Student: The target is a PHP domain-containing protein from an Oscillospiraceae bacterium: MSFKTELHCHCGLVSACGRLSPERIVERYLEKGYTSLVITDHLSRDTFSAGNYLGADDWNAKIDFYMRSLEALEKAADGKLHILQGSEIRIDKHHAADYLIYGLDEAFLRSHTNLYSYHLKMLSETVRGAGGLFIQAHPFRNHMVVTVPELLDGVEVYNGTHTHSPFRNEIATLWADHYGMIKTSGSDLHSDKMFITGGIETKTPITCNAELIATLKGGNYTLLRNDSIFADSLDK

The starting nanobody is: DVQLQASGGGSVQAGGSLRLSCVASQNIYDDDEMGWYRQVPGSQRERVALIDYDDTAYAGSVEGRFTISRDNAKNSIYLQMNNLKPEDSAVYYCRADFGRGYWGQGTQVTVSS

A model of the two together, with the target as the first chain:
Amino acid sequence: MSFKTELHCHCGLVSACGRLSPERIVERYLEKGYTSLVITDHLSRDTFSAGNYLGADDWNAKIDFYMRSLEALEKAADGKLHILQGSEIRIDKHHAADYLIYGLDEAFLRSHTNLYSYHLKMLSETVRGAGGLFIQAHPFRNHMVVTVPELLDGVEVYNGTHTHSPFRNEIATLWADHYGMIKTSGSDLHSDKMFITGGIETKTPITCNAELIATLKGGNYTLLRNDSIFADSLDK
Amino acid sequence: DVQLQASGGGSVQAGGSLRLSCVASQNIYDDDEMGWYRQVPGSQRERVALIDYDDTAYAGSVEGRFTISRDNAKNSIYLQMNNLKPEDSAVYYCRADFGRGYWGQGTQVTVSS
């Protein structure tokens, strides 16, 4: 019946929070029967600072570094897992929110110098105007600011990091339903101790960003989520 | 505004131990990523240890010697530093991700040979 696509994953080569090698990421997703993975490393000032990046202070050099995850994951996958480029962007000025960007490639990133320094409205218009989807990640995580629906295509209604606070996923679902937004799911994988529980399930495999966008816009998918694990975690 | 107050630094001979503490001015939860960094003058800050729930990660140079822990009831994280070496000398900073990164003021650790 189904092909599984991960929508939210971080790689140790690029994301400061990432603790997994490309080889281990591919191994973990193949073991879980996934056919596609969207790599969504952090795109932020911190990505290129805080001891994470040692290259030149030049946007093309920074994007060369950023694209290392896609390149290494494709090599590790060796055709067994389709690797798609995405991003999780955090705007650097006074905004506690993360946004998942789907459907845009390396050329888009290179042509938009210091994208994480854009004001929120300009960022949203730039991504959506280029044909991408602008999704707020885990909008009800502690300390996050919920973004007005008119600036979004959707929200991540299941985030795998909410093991001990599953109500945050339930609130996000109701929020998205009320405003008629696109709903996504992601594991937010960044360490080996985390579970792979998120993404979408489709009748045909997703092999490129064009197919991903058509699927998300068309609603031709179901959400992957593991509510039984969260039901057993009542110590919150 | 959010404050992180690090303490527990000092001078110790090689092979000795120190325990660093970092207290947040607000409640912390298991899903708040927190950690310890260190900096030697003239260098960028280096990640030393991270904690997110019970999942921990360490720099290779300190693995097996340092232990990060969290006590949410005390709004605190800790770094137990054992078998200290002169190359561990640095200013140690705690960091918390509360939607944005926040840094403590740092505490000096000096390990003499």

Tutor: All the structures and outcomes we discuss are computed predictions, untested by experiment.

Student: Numbering sequentially along each chain, what does D97N in the binder's CDR3 do?

Tutor: The mutant ranks far worse than the start. Asp97 forms a salt bridge with the target's Arg90, and with asparagine the nanobody has no reliable placement. The two side chains are similar in shape, so the negative charge is probably what matters. Asp97 stays.

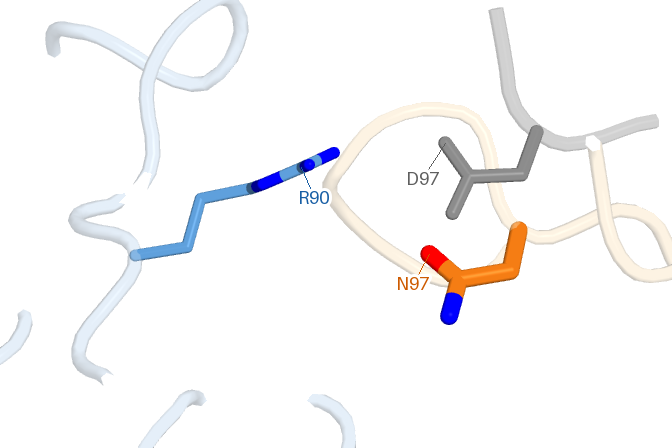
D97N beside target Arg90, with the old side chain in gray, the new one in orange and target residues in blue. Each close-up shows one of several predicted models, with close polar atoms joined by dashes; a bond that most other predictions lack is treated as absent in the text.

Student: What about its neighbor, with F98L?

Tutor: That is a better predicted binder and becomes the running best. Leucine rests against target His143, as phenylalanine did, so an aromatic ring seems unnecessary. Elsewhere, binder Glu33 and Trp103 gain contact with target Cys17 and Ala50, respectively, while binder Tyr53 and Arg100 lose hydrogen bonds to the Thr161 backbone and His94. The smaller side chain may let the nanobody settle differently.

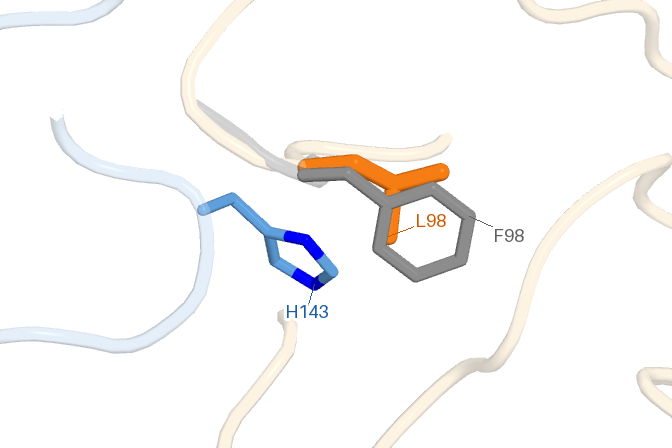
F98L with target His143.

Student: How does E33L in CDR1 fare?

Tutor: It ranks about the same, so it is not kept. Leucine preserves the contact with target Cys17 but gives up glutamate's salt bridge to Arg19. Binder Asp52 pairs with that arginine instead, which may compensate. The binder's Arg100 also gains contact with target His94, while its Asp31 loses a hydrogen bond to Asn142.

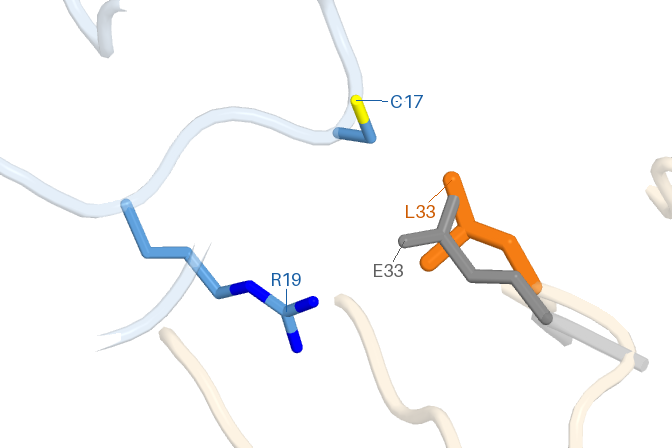
E33L with target Cys17 and Arg19.

Student: And D31Y, in the same loop?

Tutor: This gives a much poorer predicted binder. Asp31 hydrogen-bonds to target Asn142, whereas the mutant finds no convincing way to dock. A bulky ring may be unable to stand in for a short hydrogen-bond acceptor here.

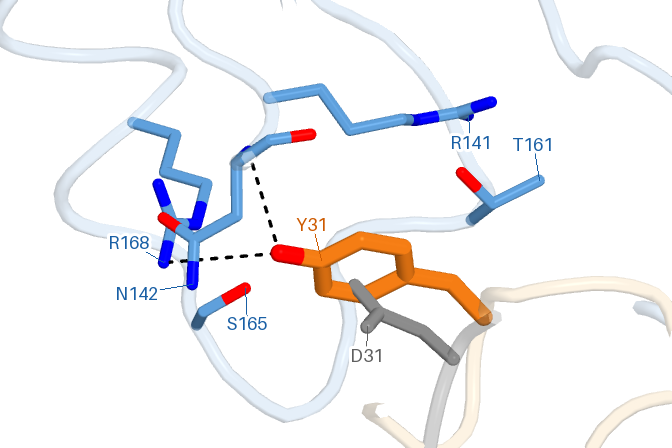
D31Y with target residues including Arg141, Asn142 and Thr161.

Student: What happens with D32A, one position along?

Tutor: It ranks far worse than the running best. Asp32 makes a hydrogen bond to target His143, and alanine's methyl group cannot supply one. That loss is a plausible cause, though the mutant's structure is too uncertain to confirm it.

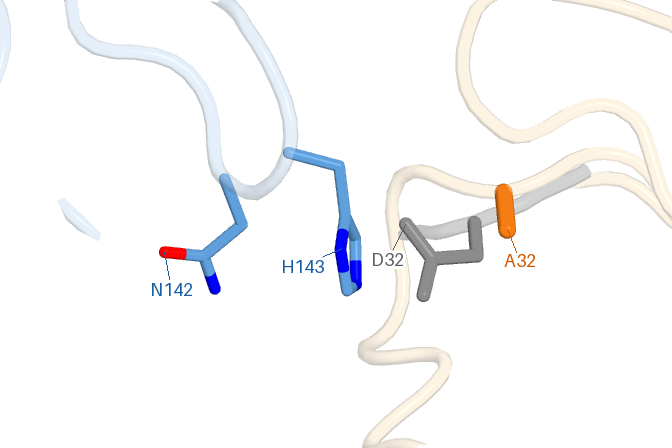
D32A near target Asn142 and His143.

Student: Moving to CDR2, what does D55Y do?

Tutor: The result is a far poorer predicted binder. Asp55 forms a salt bridge with target Arg19, hydrogen-bonds to Ser191 and lies against Lys193. A small acid suits those positively charged surroundings. Tyrosine removes the charge and adds bulk, and no dependable complex emerges.

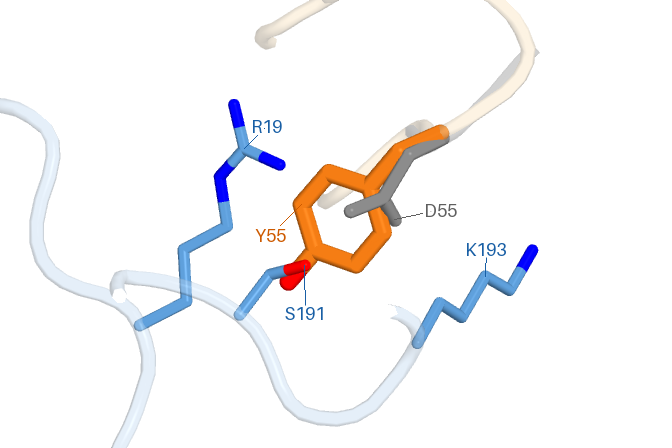
D55Y, overlaid on the earlier design's pose, with target Arg19, Ser191 and Lys193.

Student: Suppose D52N in CDR2 comes together with G99R in CDR3?

Tutor: The pair ranks much worse, and its position on the target is unresolved. Asp52 hydrogen-bonds to target His190, while Gly99 just grazes a patch including Arg90, Ala96 and Met144. Arginine could crowd that patch or repel Arg90, and neutralizing Asp52 could also hurt. We cannot separate these effects.

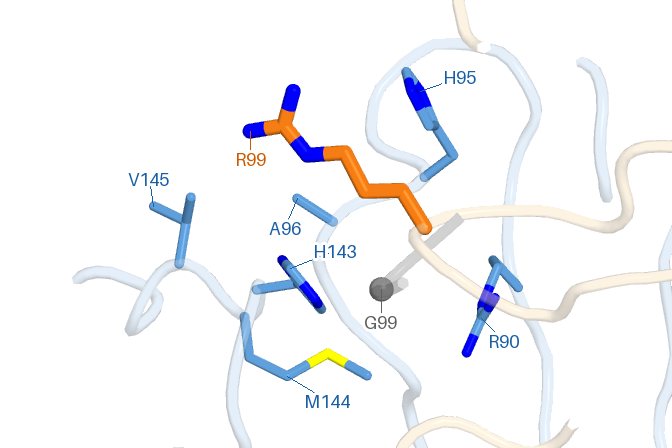
G99R with target residues including Arg90, Ala96, His143 and Met144.

Student: What about D52E alone?

Tutor: It ranks better and joins F98L in the running best. Glutamate retains the hydrogen bond to target His190, now also nestles against that residue, and adds a salt bridge to Arg19. The charge is unchanged, so the gain probably comes from the reach of an extra methylene group.

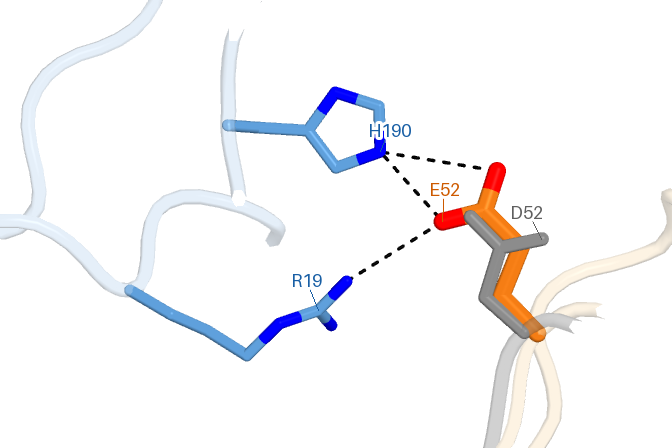
D52E with target Arg19 and His190.

Student: On that background, how does D55N do?

Tutor: It is a much poorer predicted binder, with no trustworthy docking. In the running best, Asp55 makes salt bridges to target Arg19 and Lys193 and a hydrogen bond to Ser191. Asparagine is about the same size and can still hydrogen-bond, which points to a need for the charge itself.

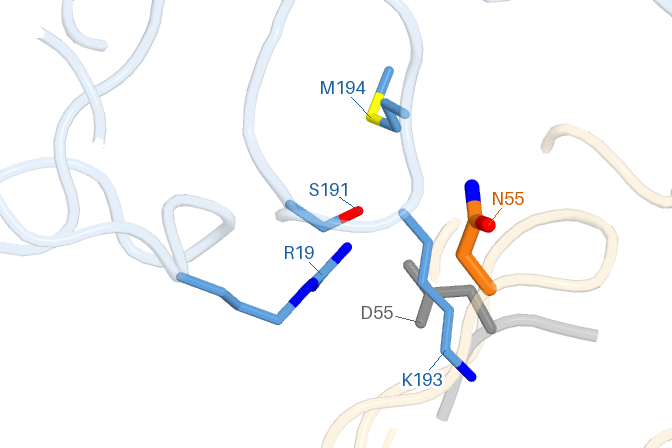
D55N with target Arg19, Ser191, Lys193 and Met194.

Student: And D55W?

Tutor: This mutant also ranks far worse and cannot be placed reliably. Tryptophan offers a broad surface but cannot replace aspartate's ionic pairing with target Arg19 and Lys193. Its bulk may add trouble, although the asparagine result suggests that losing the charge is enough.

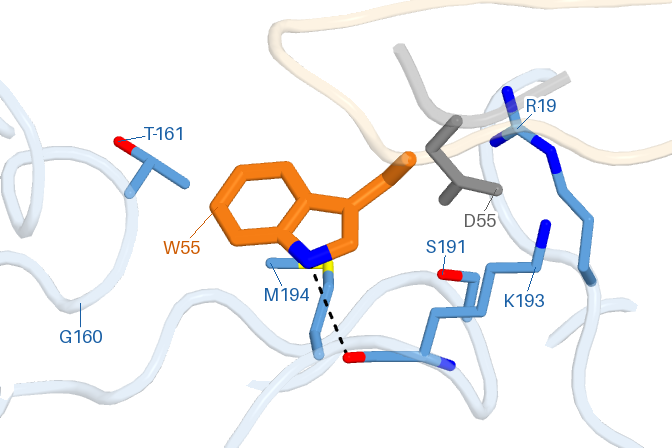
D55W with target residues including Arg19, Ser191 and Lys193.

Student: What if E33L is combined with G101D in CDR3?

Tutor: Together they make a better predicted binder, and both are carried forward. Leu33 keeps the contact with target Cys17 and forgoes the Arg19 salt bridge. Where Gly101 only brushed target Asp46 and Arg90, Asp101 forms a salt bridge with Arg90, though it also sits against the like-charged Asp46. Binder Leu50 now meets target Arg19, and binder Trp103 hydrogen-bonds to Asp46.

The new salt bridge is a tempting explanation, since E33L made little difference earlier. But that was before D52E, and no mutant has G101D alone, so the credit belongs to the pair.

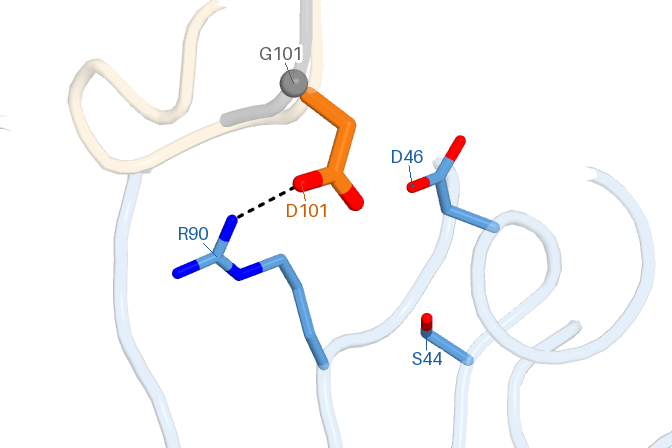
G101D with target Ser44, Asp46 and Arg90.

Student: Back in CDR2, what does D55R give?

Tutor: A far poorer predicted binder, with no credible bound arrangement. The substitution puts a positive charge where aspartate paired with target Arg19 and Lys193, so attraction probably turns into repulsion. Like the other replacements here, it lacks a carboxylate.

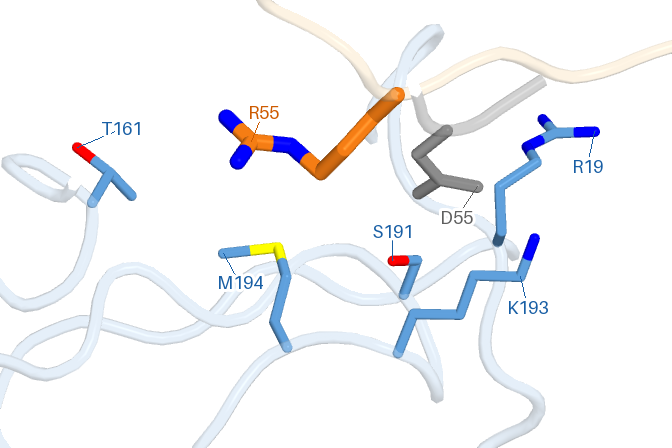
D55R with target residues including Arg19, Ser191 and Lys193.

Student: How about D32Y in CDR1?

Tutor: It ranks much worse. Locally it looks fine: tyrosine still hydrogen-bonds to target His143 and adds packing against that residue and Asn142. Elsewhere, however, binder Asp31 loses its hydrogen bond to Asn142, Leu98 loses contact with His143, and the Gly99 backbone loses its hydrogen bond to target Arg90. Making room for the ring seems to disturb both CDR1 and CDR3.

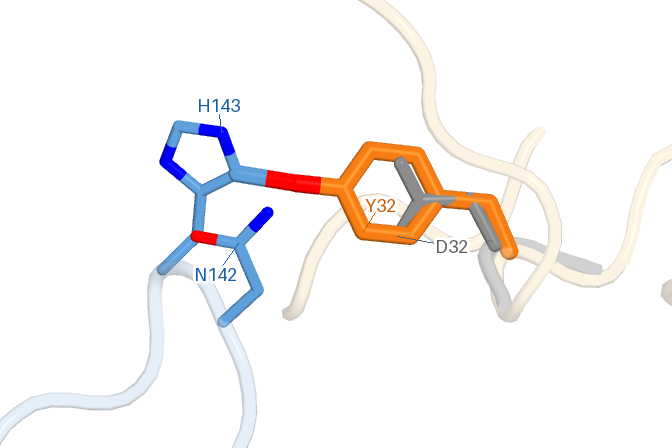
D32Y with target Asn142 and His143.

Student: What does R100Q do in CDR3?

Tutor: The ranking is essentially unchanged, and the running best keeps Arg100. Arginine hydrogen-bonds to the target backbone at Asp92 and His94 and leans on Ala96. Glutamine bonds to the backbone at Ile91 and His94 and leans on Arg90. Backbone hydrogen bonds need no charged partner, which may explain the even trade.

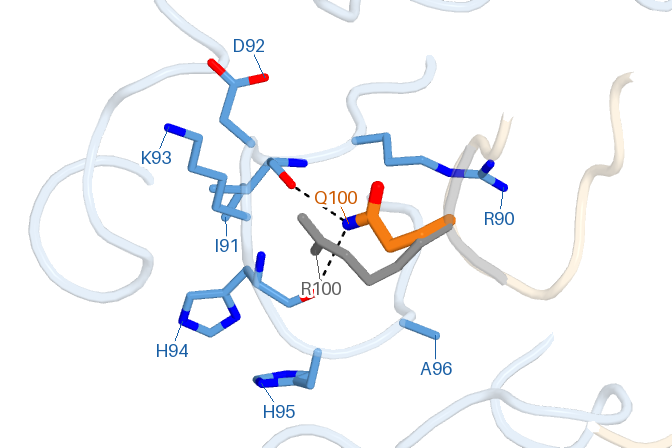
R100Q with the target stretch from Arg90 to Ala96.

Student: And D32W in CDR1 with E52D in CDR2?

Tutor: That combination is a much poorer predicted binder, and its contacts cannot be read with confidence. It replaces the aspartate that bonds to target His143 and shortens the glutamate that reaches Arg19 and His190. Earlier designs docked with Asp52, so the bulky tryptophan is the likelier problem, but this mutant does not isolate it.

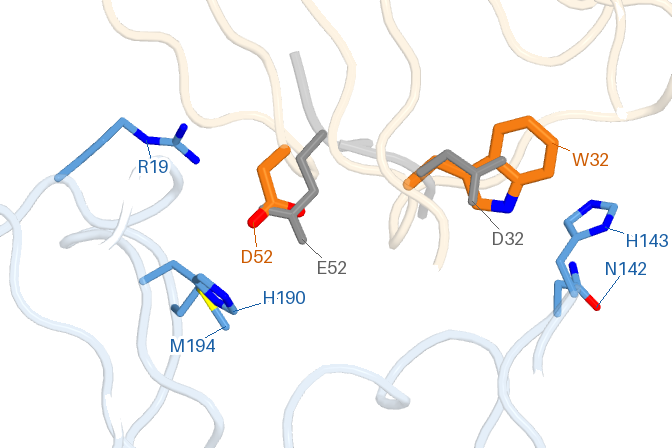
E52D and D32W with target residues including Arg19, Asn142, His143 and His190.

Student: What comes of E52N with D54N, both in CDR2?

Tutor: They rank far worse, leaving the docking uncertain. Glu52 engages target Arg19 and His190, whereas Asp54 only skims Lys193. Removing both negative charges probably weakens the predicted attraction to this basic patch, though each substitution's share is unknown.

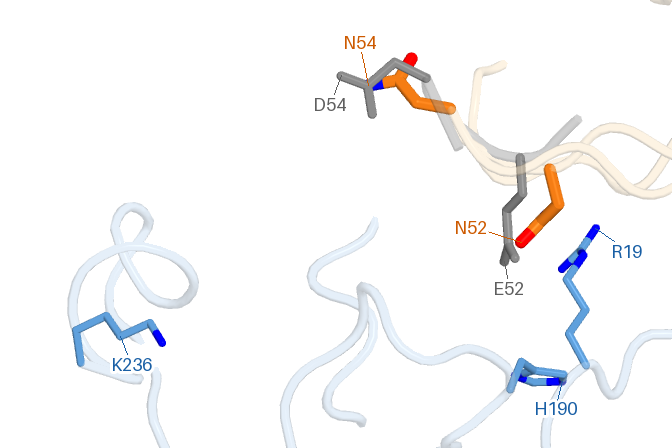
E52N and D54N with target Arg19, His190 and Lys236.

Student: How does L98T with G99D fare in CDR3?

Tutor: It is a far poorer predicted binder, without a well-defined complex. Leu98 lies against target His143, and the Gly99 backbone hydrogen-bonds to Arg90. Threonine offers less nonpolar surface, and aspartate, although complementary to Arg90 in charge, may not fit where glycine does. Either or both could be responsible.

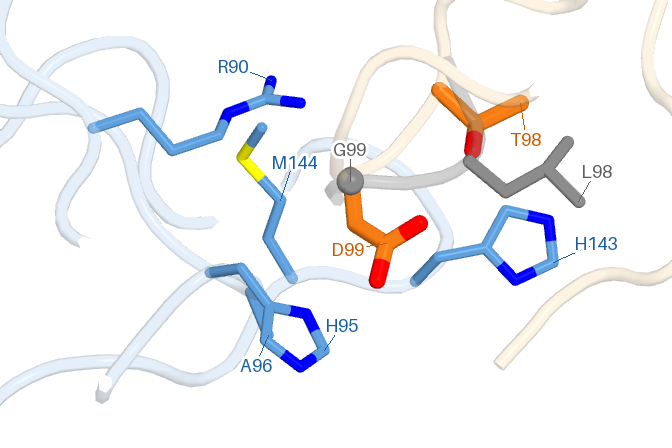
G99D and L98T with target residues including Arg90, His143 and Met144.

Student: Which design is best overall?

Tutor: The one carrying E33L, D52E, F98L and G101D. It ranks far better than the start, and its interface is predicted with confidence. Its sequence is: DVQLQASGGGSVQAGGSLRLSCVASQNIYDDDLMGWYRQVPGSQRERVALIEYDDTAYAGSVEGRFTISRDNAKNSIYLQMNNLKPEDSAVYYCRADLGRDYWGQGTQVTVSS

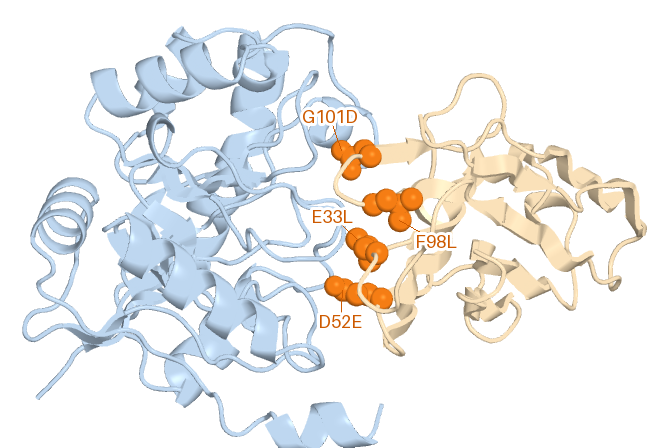
The whole final complex, with the target in pale blue, the binder in pale orange and side chains that differ from the start as orange spheres.

Student: So what does this target want from a binder?

Tutor: The predictions favor acidic side chains facing its basic residues. In CDR2, that means Asp55 for target Arg19 and Lys193, and the longer Glu52 to reach Arg19 and His190. In CDR3, it means Asp97 for target Arg90, joined by Asp101, which is favored in combination with Leu33.

Around target Asn142 and His143, they favor short hydrogen-bonding aspartates at binder positions 31 and 32, and leucine over phenylalanine at 98. Position 33 accepts glutamate or leucine, and position 100 arginine or glutamine. Gly99 seems worth keeping, although it is only ever changed alongside another residue.

They argue against neutralizing Asp55 or Asp97, reversing the charge at 55, trimming Asp32 to alanine, or putting large aromatic rings at 31, 32 or 55. Even a side chain that gains contacts of its own can give a poorer predicted binder when its neighbors lose theirs.